The target was an Fe/B12 periplasmic-binding domain-containing protein from Silvanigrellaceae.

Target sequence: MKKIIRYFFILIIFIHCNLFANNKKIVTLAPNLTEIVYALGQGHNLVGNTLLCDYPEEAKKVFKVGNFNNPSIENILASGANIVLATEGNPMDKLKILKPMGVEVLQVKPQSAQDIPKIIKTIAVHLGVEKQGVILSSNIENSLNELSMKNKKNKSFLLVLQFNPTYSVSEETWLGGLFKLSGLKNIVGKSVIKYPILSNEFLLKNRPDVVLVGEIEGKTKKESYEINKIKLKQIFGNETEKIEIITVPKDVLVRPGPRIVEGIKFIESI

Starting minibinder: MSEVEKKEKFRRKLFELMVKGDYPKYKEEIKNNPLGKQFMQDDLLELVLQKMGFDAVPNFLKTFEEVFKELEK

All structures and binding outcomes described here were predicted, and none was measured.

## Mutant 1

The starting design, the first template, received p.Glu3Leu/p.Glu46Val. Binder Glu3 had grazed target Val192, while Glu46, in helix 2, had packed against and hydrogen-bonded to target Tyr195. Predicted affinity fell sharply, and no reliable complex emerged. Valine cannot form that hydrogen bond, a plausible cause, although the mutations were not separated.

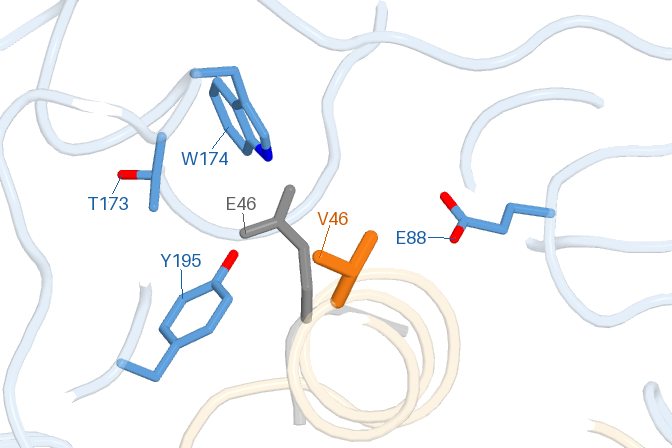
The p.Glu46Val site, with the old side chain in gray, the new in orange, and target Glu88, Thr173, Trp174 and Tyr195 in blue. Each close-up shows one of several predicted models, with close polar atoms joined by dashes; the discussion ignores those that don't recur across predictions.

## Mutant 2

In p.Arg11Gly/p.Leu61Tyr, the binder exchanged an arginine near the like-charged target Lys194 and a leucine resting on target Gln162 and Tyr167. The calculation strongly disfavored the pair and could not place the binder with certainty. Glycine may have destabilized helix 1, or tyrosine may have crowded the helix 3 contact.

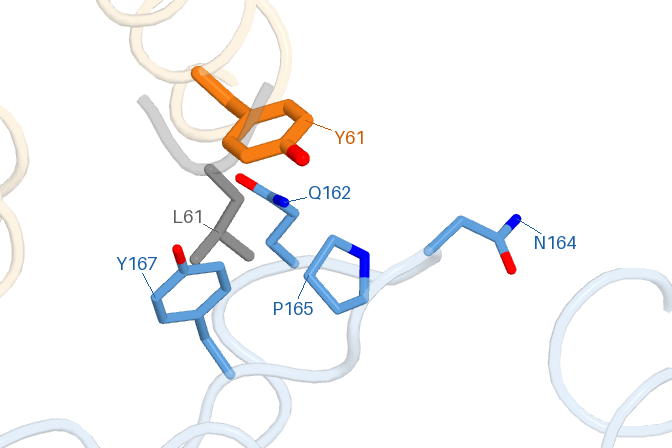
Mutation p.Leu61Tyr beside target Gln162 and Tyr167.

## Mutant 3

Next came p.Gln38Tyr/p.Asp42Gln/p.Val57Met. Binder Gln38 had touched target Ile193, Asp42 had hydrogen-bonded to the target backbone at Lys194 and Tyr195, and Val57 had met target Leu161. The mutant scored below the template. Gln42 kept both hydrogen bonds and Met57 added target Tyr195, but Tyr38 found no lasting partner. The binder also shifted and lost packing on target Val192, which may explain the decline.

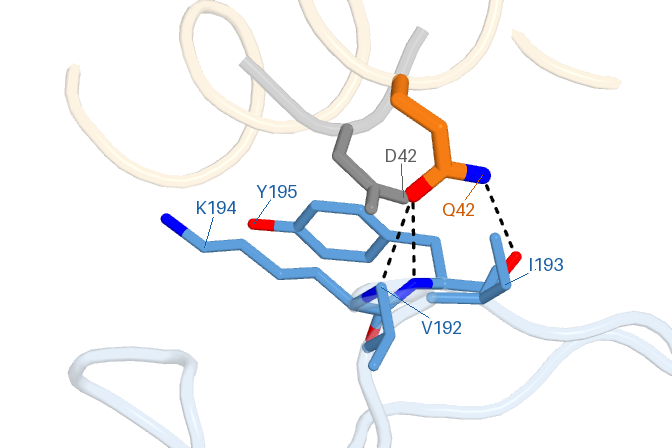
Mutation p.Asp42Gln at the target loop from Val192 to Tyr195.

## Mutant 4

The pair p.Lys51Tyr/p.Gly53Leu altered helix 2 and the following loop. Binder Lys51 had lain against target Ala30 and Phe68 and hydrogen-bonded to the Glu88 backbone; binder Gly53 had skimmed target Lys250, Asp251 and Val254. Predicted affinity dropped steeply, with no dependable binding mode. The loop may have needed glycine's flexibility, but this mutant alone could not assign the blame.

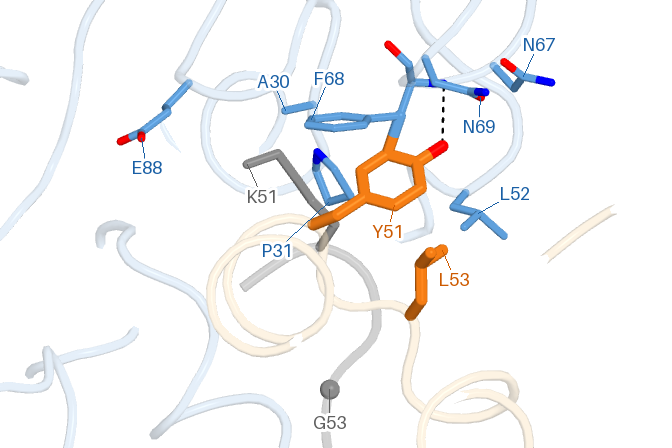
Mutations p.Lys51Tyr/p.Gly53Leu near target Ala30, Phe68 and Glu88.

## Mutant 5

The combination p.Asp42Gly/p.Phe54Lys/p.Asp55Ser replaced three contact residues. Binder Asp42 had bonded to the target backbone, Phe54 had occupied a hydrophobic patch including target Leu159, Leu161, Leu175 and Val254, and Asp55 had formed a salt bridge with target Lys250. The mutant scored far below the template, and its placement was unresolved. Removing polar links while putting a charge against nonpolar surface was probably costly.

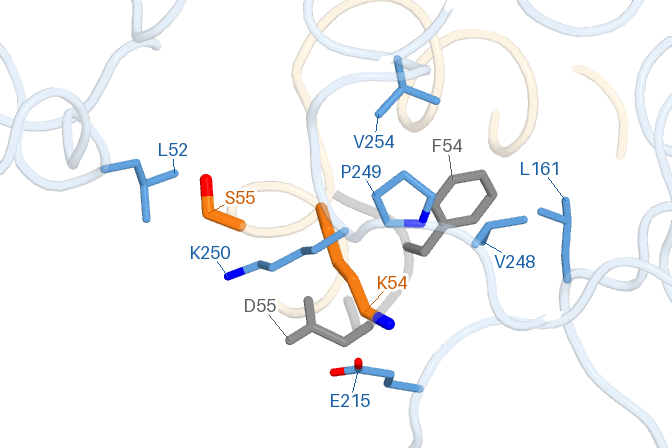
Mutations p.Phe54Lys/p.Asp55Ser, laid onto the template's pose, near target Leu161, Lys250 and Val254.

## Mutant 6

In p.Glu8Arg/p.Lys51Tyr/p.Met52Ala, binder Lys51, beside target Ala30 and Phe68, changed along with two marginal residues: Glu8, near target Lys194, and Met52, near target Leu52, Lys250 and Asp251. Predicted affinity rose, and this mutant became the template.

Tyr51 packed against target Ala30, Pro31, Asn32, Phe68 and Pro256 and hydrogen-bonded to Thr87. Binder Arg8 and Ala52 made little contact, while Asp43 and Glu46 gained salt bridges to target Lys194. The aromatic ring plausibly filled its site better than lysine, though its effect was not isolated. This also pointed to p.Gly53Leu as the likelier problem in mutant 4.

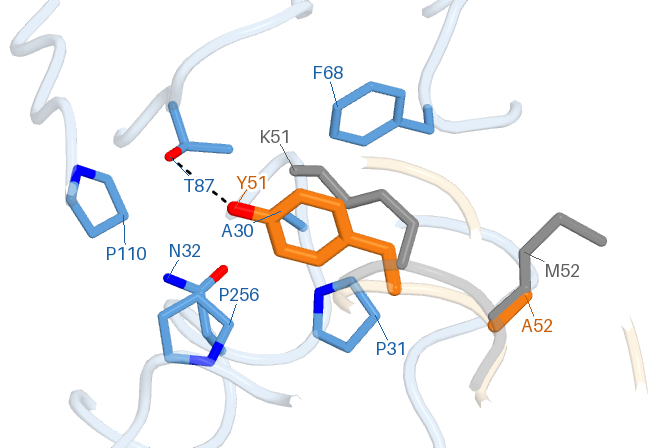
Mutations p.Lys51Tyr/p.Met52Ala with target Ala30, Pro31, Phe68 and Thr87.

## Mutant 7

The new template received p.Ala52Arg/p.Phe54Asp, changing the peripheral Ala52 and the phenylalanine on the target's hydrophobic patch. The pair was heavily disfavored by the calculation. Arg52 reached target Leu52, but Asp54 only brushed target Gly214. A carboxylate is poorly suited to nonpolar surroundings, making it the likelier cause.

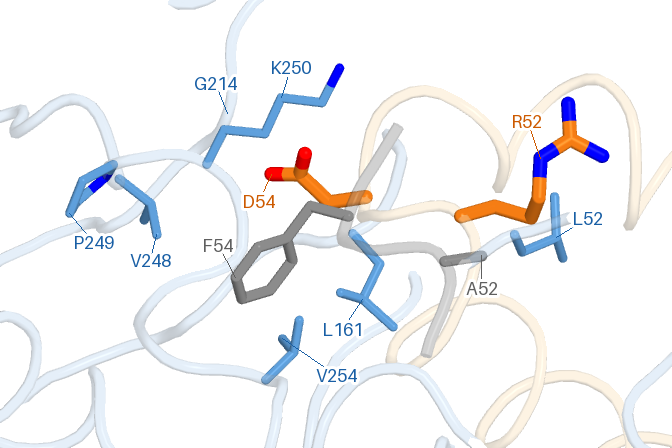
Mutations p.Ala52Arg/p.Phe54Asp with target Leu52, Leu161, Gly214 and Lys250.

## Mutant 8

Before p.Lys20Asn/p.Leu45Gln, binder Lys20 had contacted target Asp93, and Leu45 had leaned on target Leu161 and Tyr195. A large fall in predicted affinity followed, leaving no well-defined complex. Polar glutamine may have suited those greasy and aromatic neighbors poorly, though losing Lys20 could also have mattered.

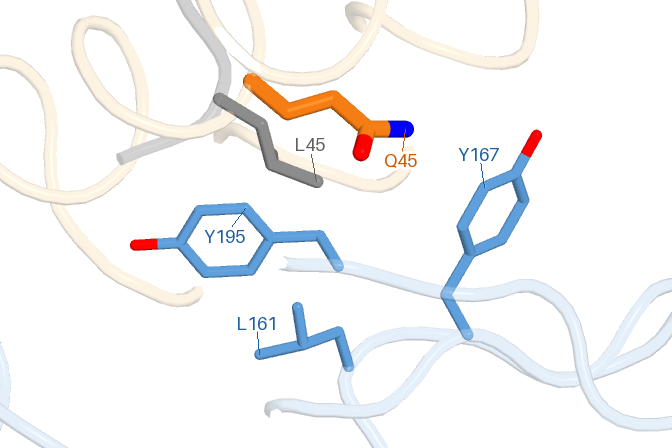
Mutation p.Leu45Gln among target Leu161, Tyr167 and Tyr195.

## Mutant 9

The mutations p.Arg12Ala/p.Leu49Val shortened binder Arg12, salt-bridged to target Glu88, and Leu49, seated against target Leu161, Tyr195 and Val254. Predicted affinity was essentially unchanged, and the template was retained. Ala12 made no steady contact, while Val49 still met target Leu161 and Val254. The salt bridge therefore seemed dispensable, and a smaller hydrophobic residue adequate at position 49.

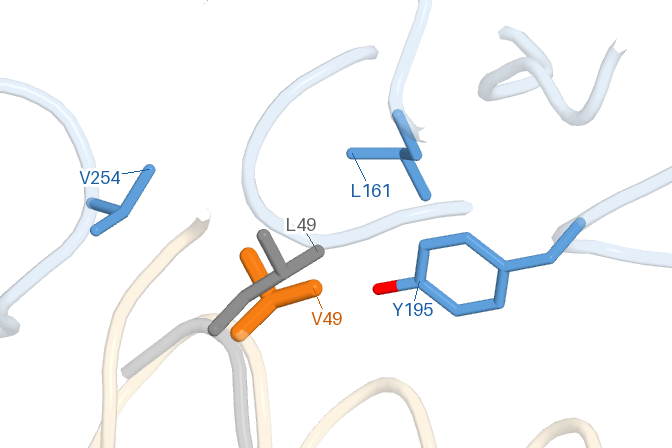
Mutation p.Leu49Val with target Leu161, Tyr195 and Val254.

## Mutant 10

Two binder phenylalanines were replaced in p.Phe39Ser/p.Phe54Leu. Phe39 had touched target Val192, and Phe54 had covered the hydrophobic patch. The mutant scored far above the template and replaced it.

Ser39 had no stable partner, and Leu54 packed only on target Lys250, with a hydrogen bond between their backbones. In helix 1, Arg11 left the like-charged target Lys194, Arg8 engaged target Glu217, and Val4 met target Gly218. The reduced local packing did not explain the gain; the new helix 1 contacts might, but neither mutation could be credited alone.

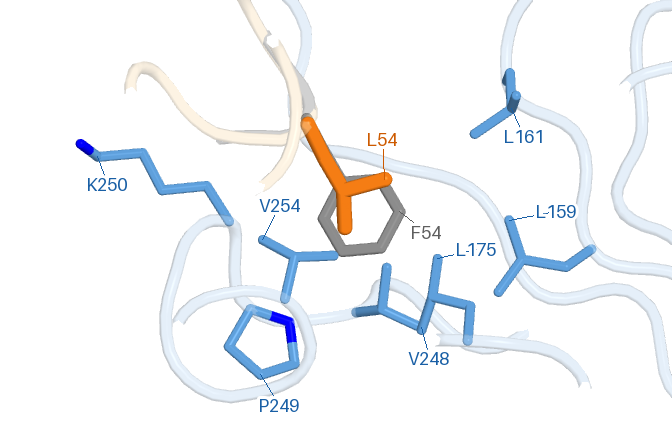
Mutation p.Phe54Leu with target Leu159, Leu161, Leu175 and Lys250.

## Mutant 11

This template was given p.Asp42Met/p.Leu45Met/p.Leu54Pro. Binder Asp42 and Leu54 had hydrogen-bonded to the target backbone at Lys194 and Lys250, respectively, and Leu45 had touched target Tyr195. Predicted affinity fell greatly, and no convincing arrangement was found. Methionine cannot reproduce aspartate's hydrogen bonding and proline lacks a backbone NH, so both links may have been lost.

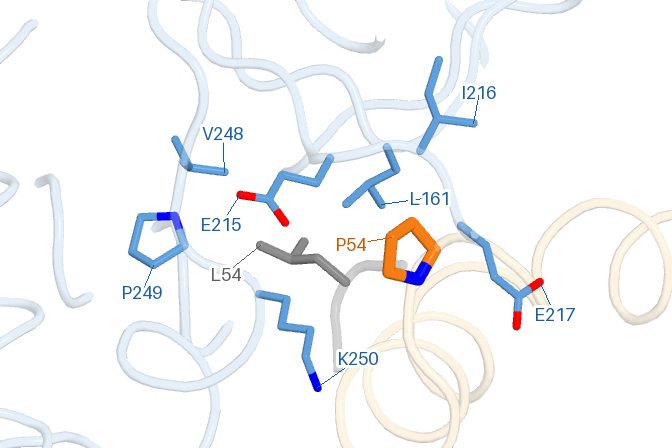
Mutation p.Leu54Pro, laid onto the template's pose, near target Val248, Pro249 and Lys250.

## Mutant 12

In p.Leu47Phe/p.Leu61Phe, rings replaced binder Leu47, on target Glu88 and Gly89, and Leu61, on target Gln162 and Tyr167. The calculation strongly disfavored the change. Both positions kept their partners and Phe47 added target Phe68, but binder Val4 and Arg8 lost their packing on target Gly218 and Glu217. The extra bulk may have disturbed how helix 1 sat.

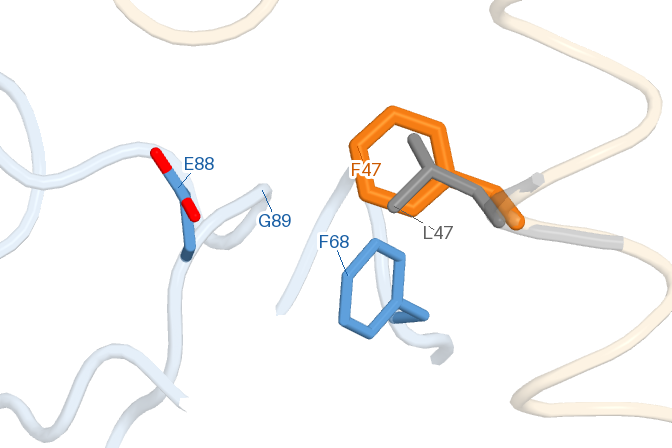
Mutation p.Leu47Phe beside target Phe68, Glu88 and Gly89.

## Mutant 13

The set p.Arg8Lys/p.Phe10Met/p.Gln50Lys changed binder Arg8, salt-bridged to target Glu217; Phe10, on target Leu51 and Leu52; and Gln50, on target Pro256. It scored about level with the template and was not adopted. Lys8 and Met10 preserved the packing, though the Glu217 bridge from position 8 disappeared. Lys50 paired with target Glu88, bonded to the Pro110 backbone and reached Trp174. Gains and losses apparently balanced.

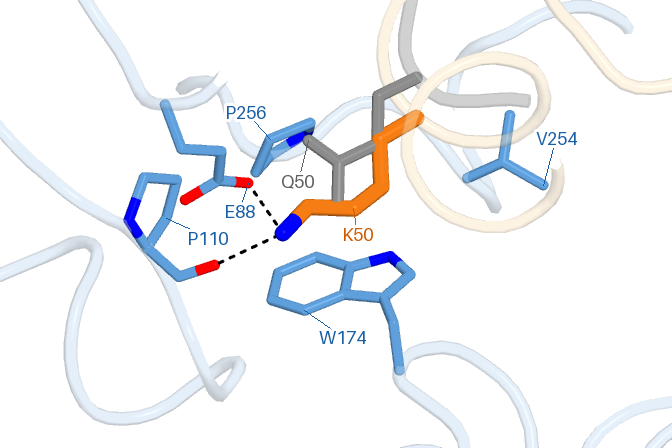
Mutation p.Gln50Lys with target Glu88, Pro110, Trp174 and Pro256.

## Mutant 14

With p.Leu35His/p.Asp43His, histidines replaced the binder loop residue Leu35, which had rested on target Ile193, and Asp43, which had scarcely reached target Lys194. Predicted affinity held steady, and the template stayed. His35 lost the contact and His43 merely grazed target Glu88, suggesting that neither position contributed much.

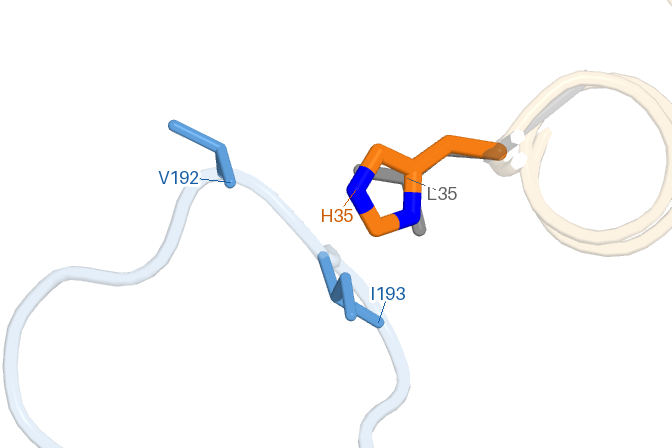
Mutation p.Leu35His near target Val192 and Ile193.

## Resulting design

Mutant 10 was the best design, scoring far above the start and carrying p.Glu8Arg/p.Phe39Ser/p.Lys51Tyr/p.Met52Ala/p.Phe54Leu.

Final sequence: MSEVEKKRKFRRKLFELMVKGDYPKYKEEIKNNPLGKQSMQDDLLELVLQYAGLDAVPNFLKTFEEVFKELEK

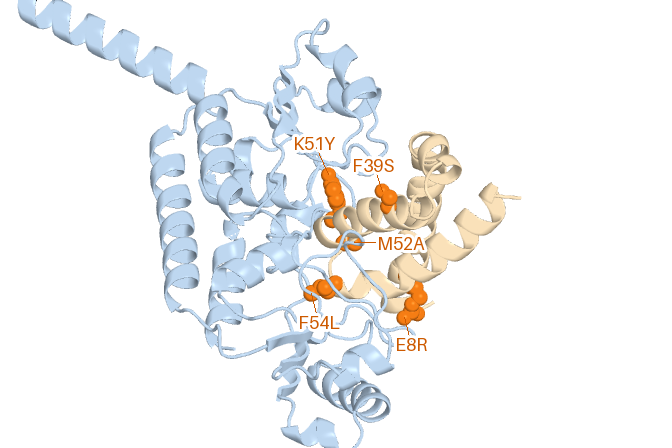
The final complex, with the target in pale blue, the binder in pale orange and the changed side chains as orange spheres.

The predictions favored an interface built on binder helix 2, although every mutant combined changes, so individual preferences remain inferences. Asp42 and Glu46 supplied hydrogen bonds around target Lys194, Tyr195 and Trp174. Aliphatic residues at 45 and 49 packed near target Tyr195 and Val254, and Tyr51 provided a hydrogen-bonding ring beside target Ala30, Pro31 and Phe68. Elsewhere, the favored design had leucine at 54 against target Lys250, leucines at 47 and 61, and basic residues at 8 and 11 facing target Glu217.

Binder positions 12, 35 and 43 tolerated the substitutions tried. The calculations argued against charge or proline at 54, bulk at 53, aromatic rings at 47 and 61, glutamine at 45, glycine at 11, and loss of the carboxylates at 42 and 46.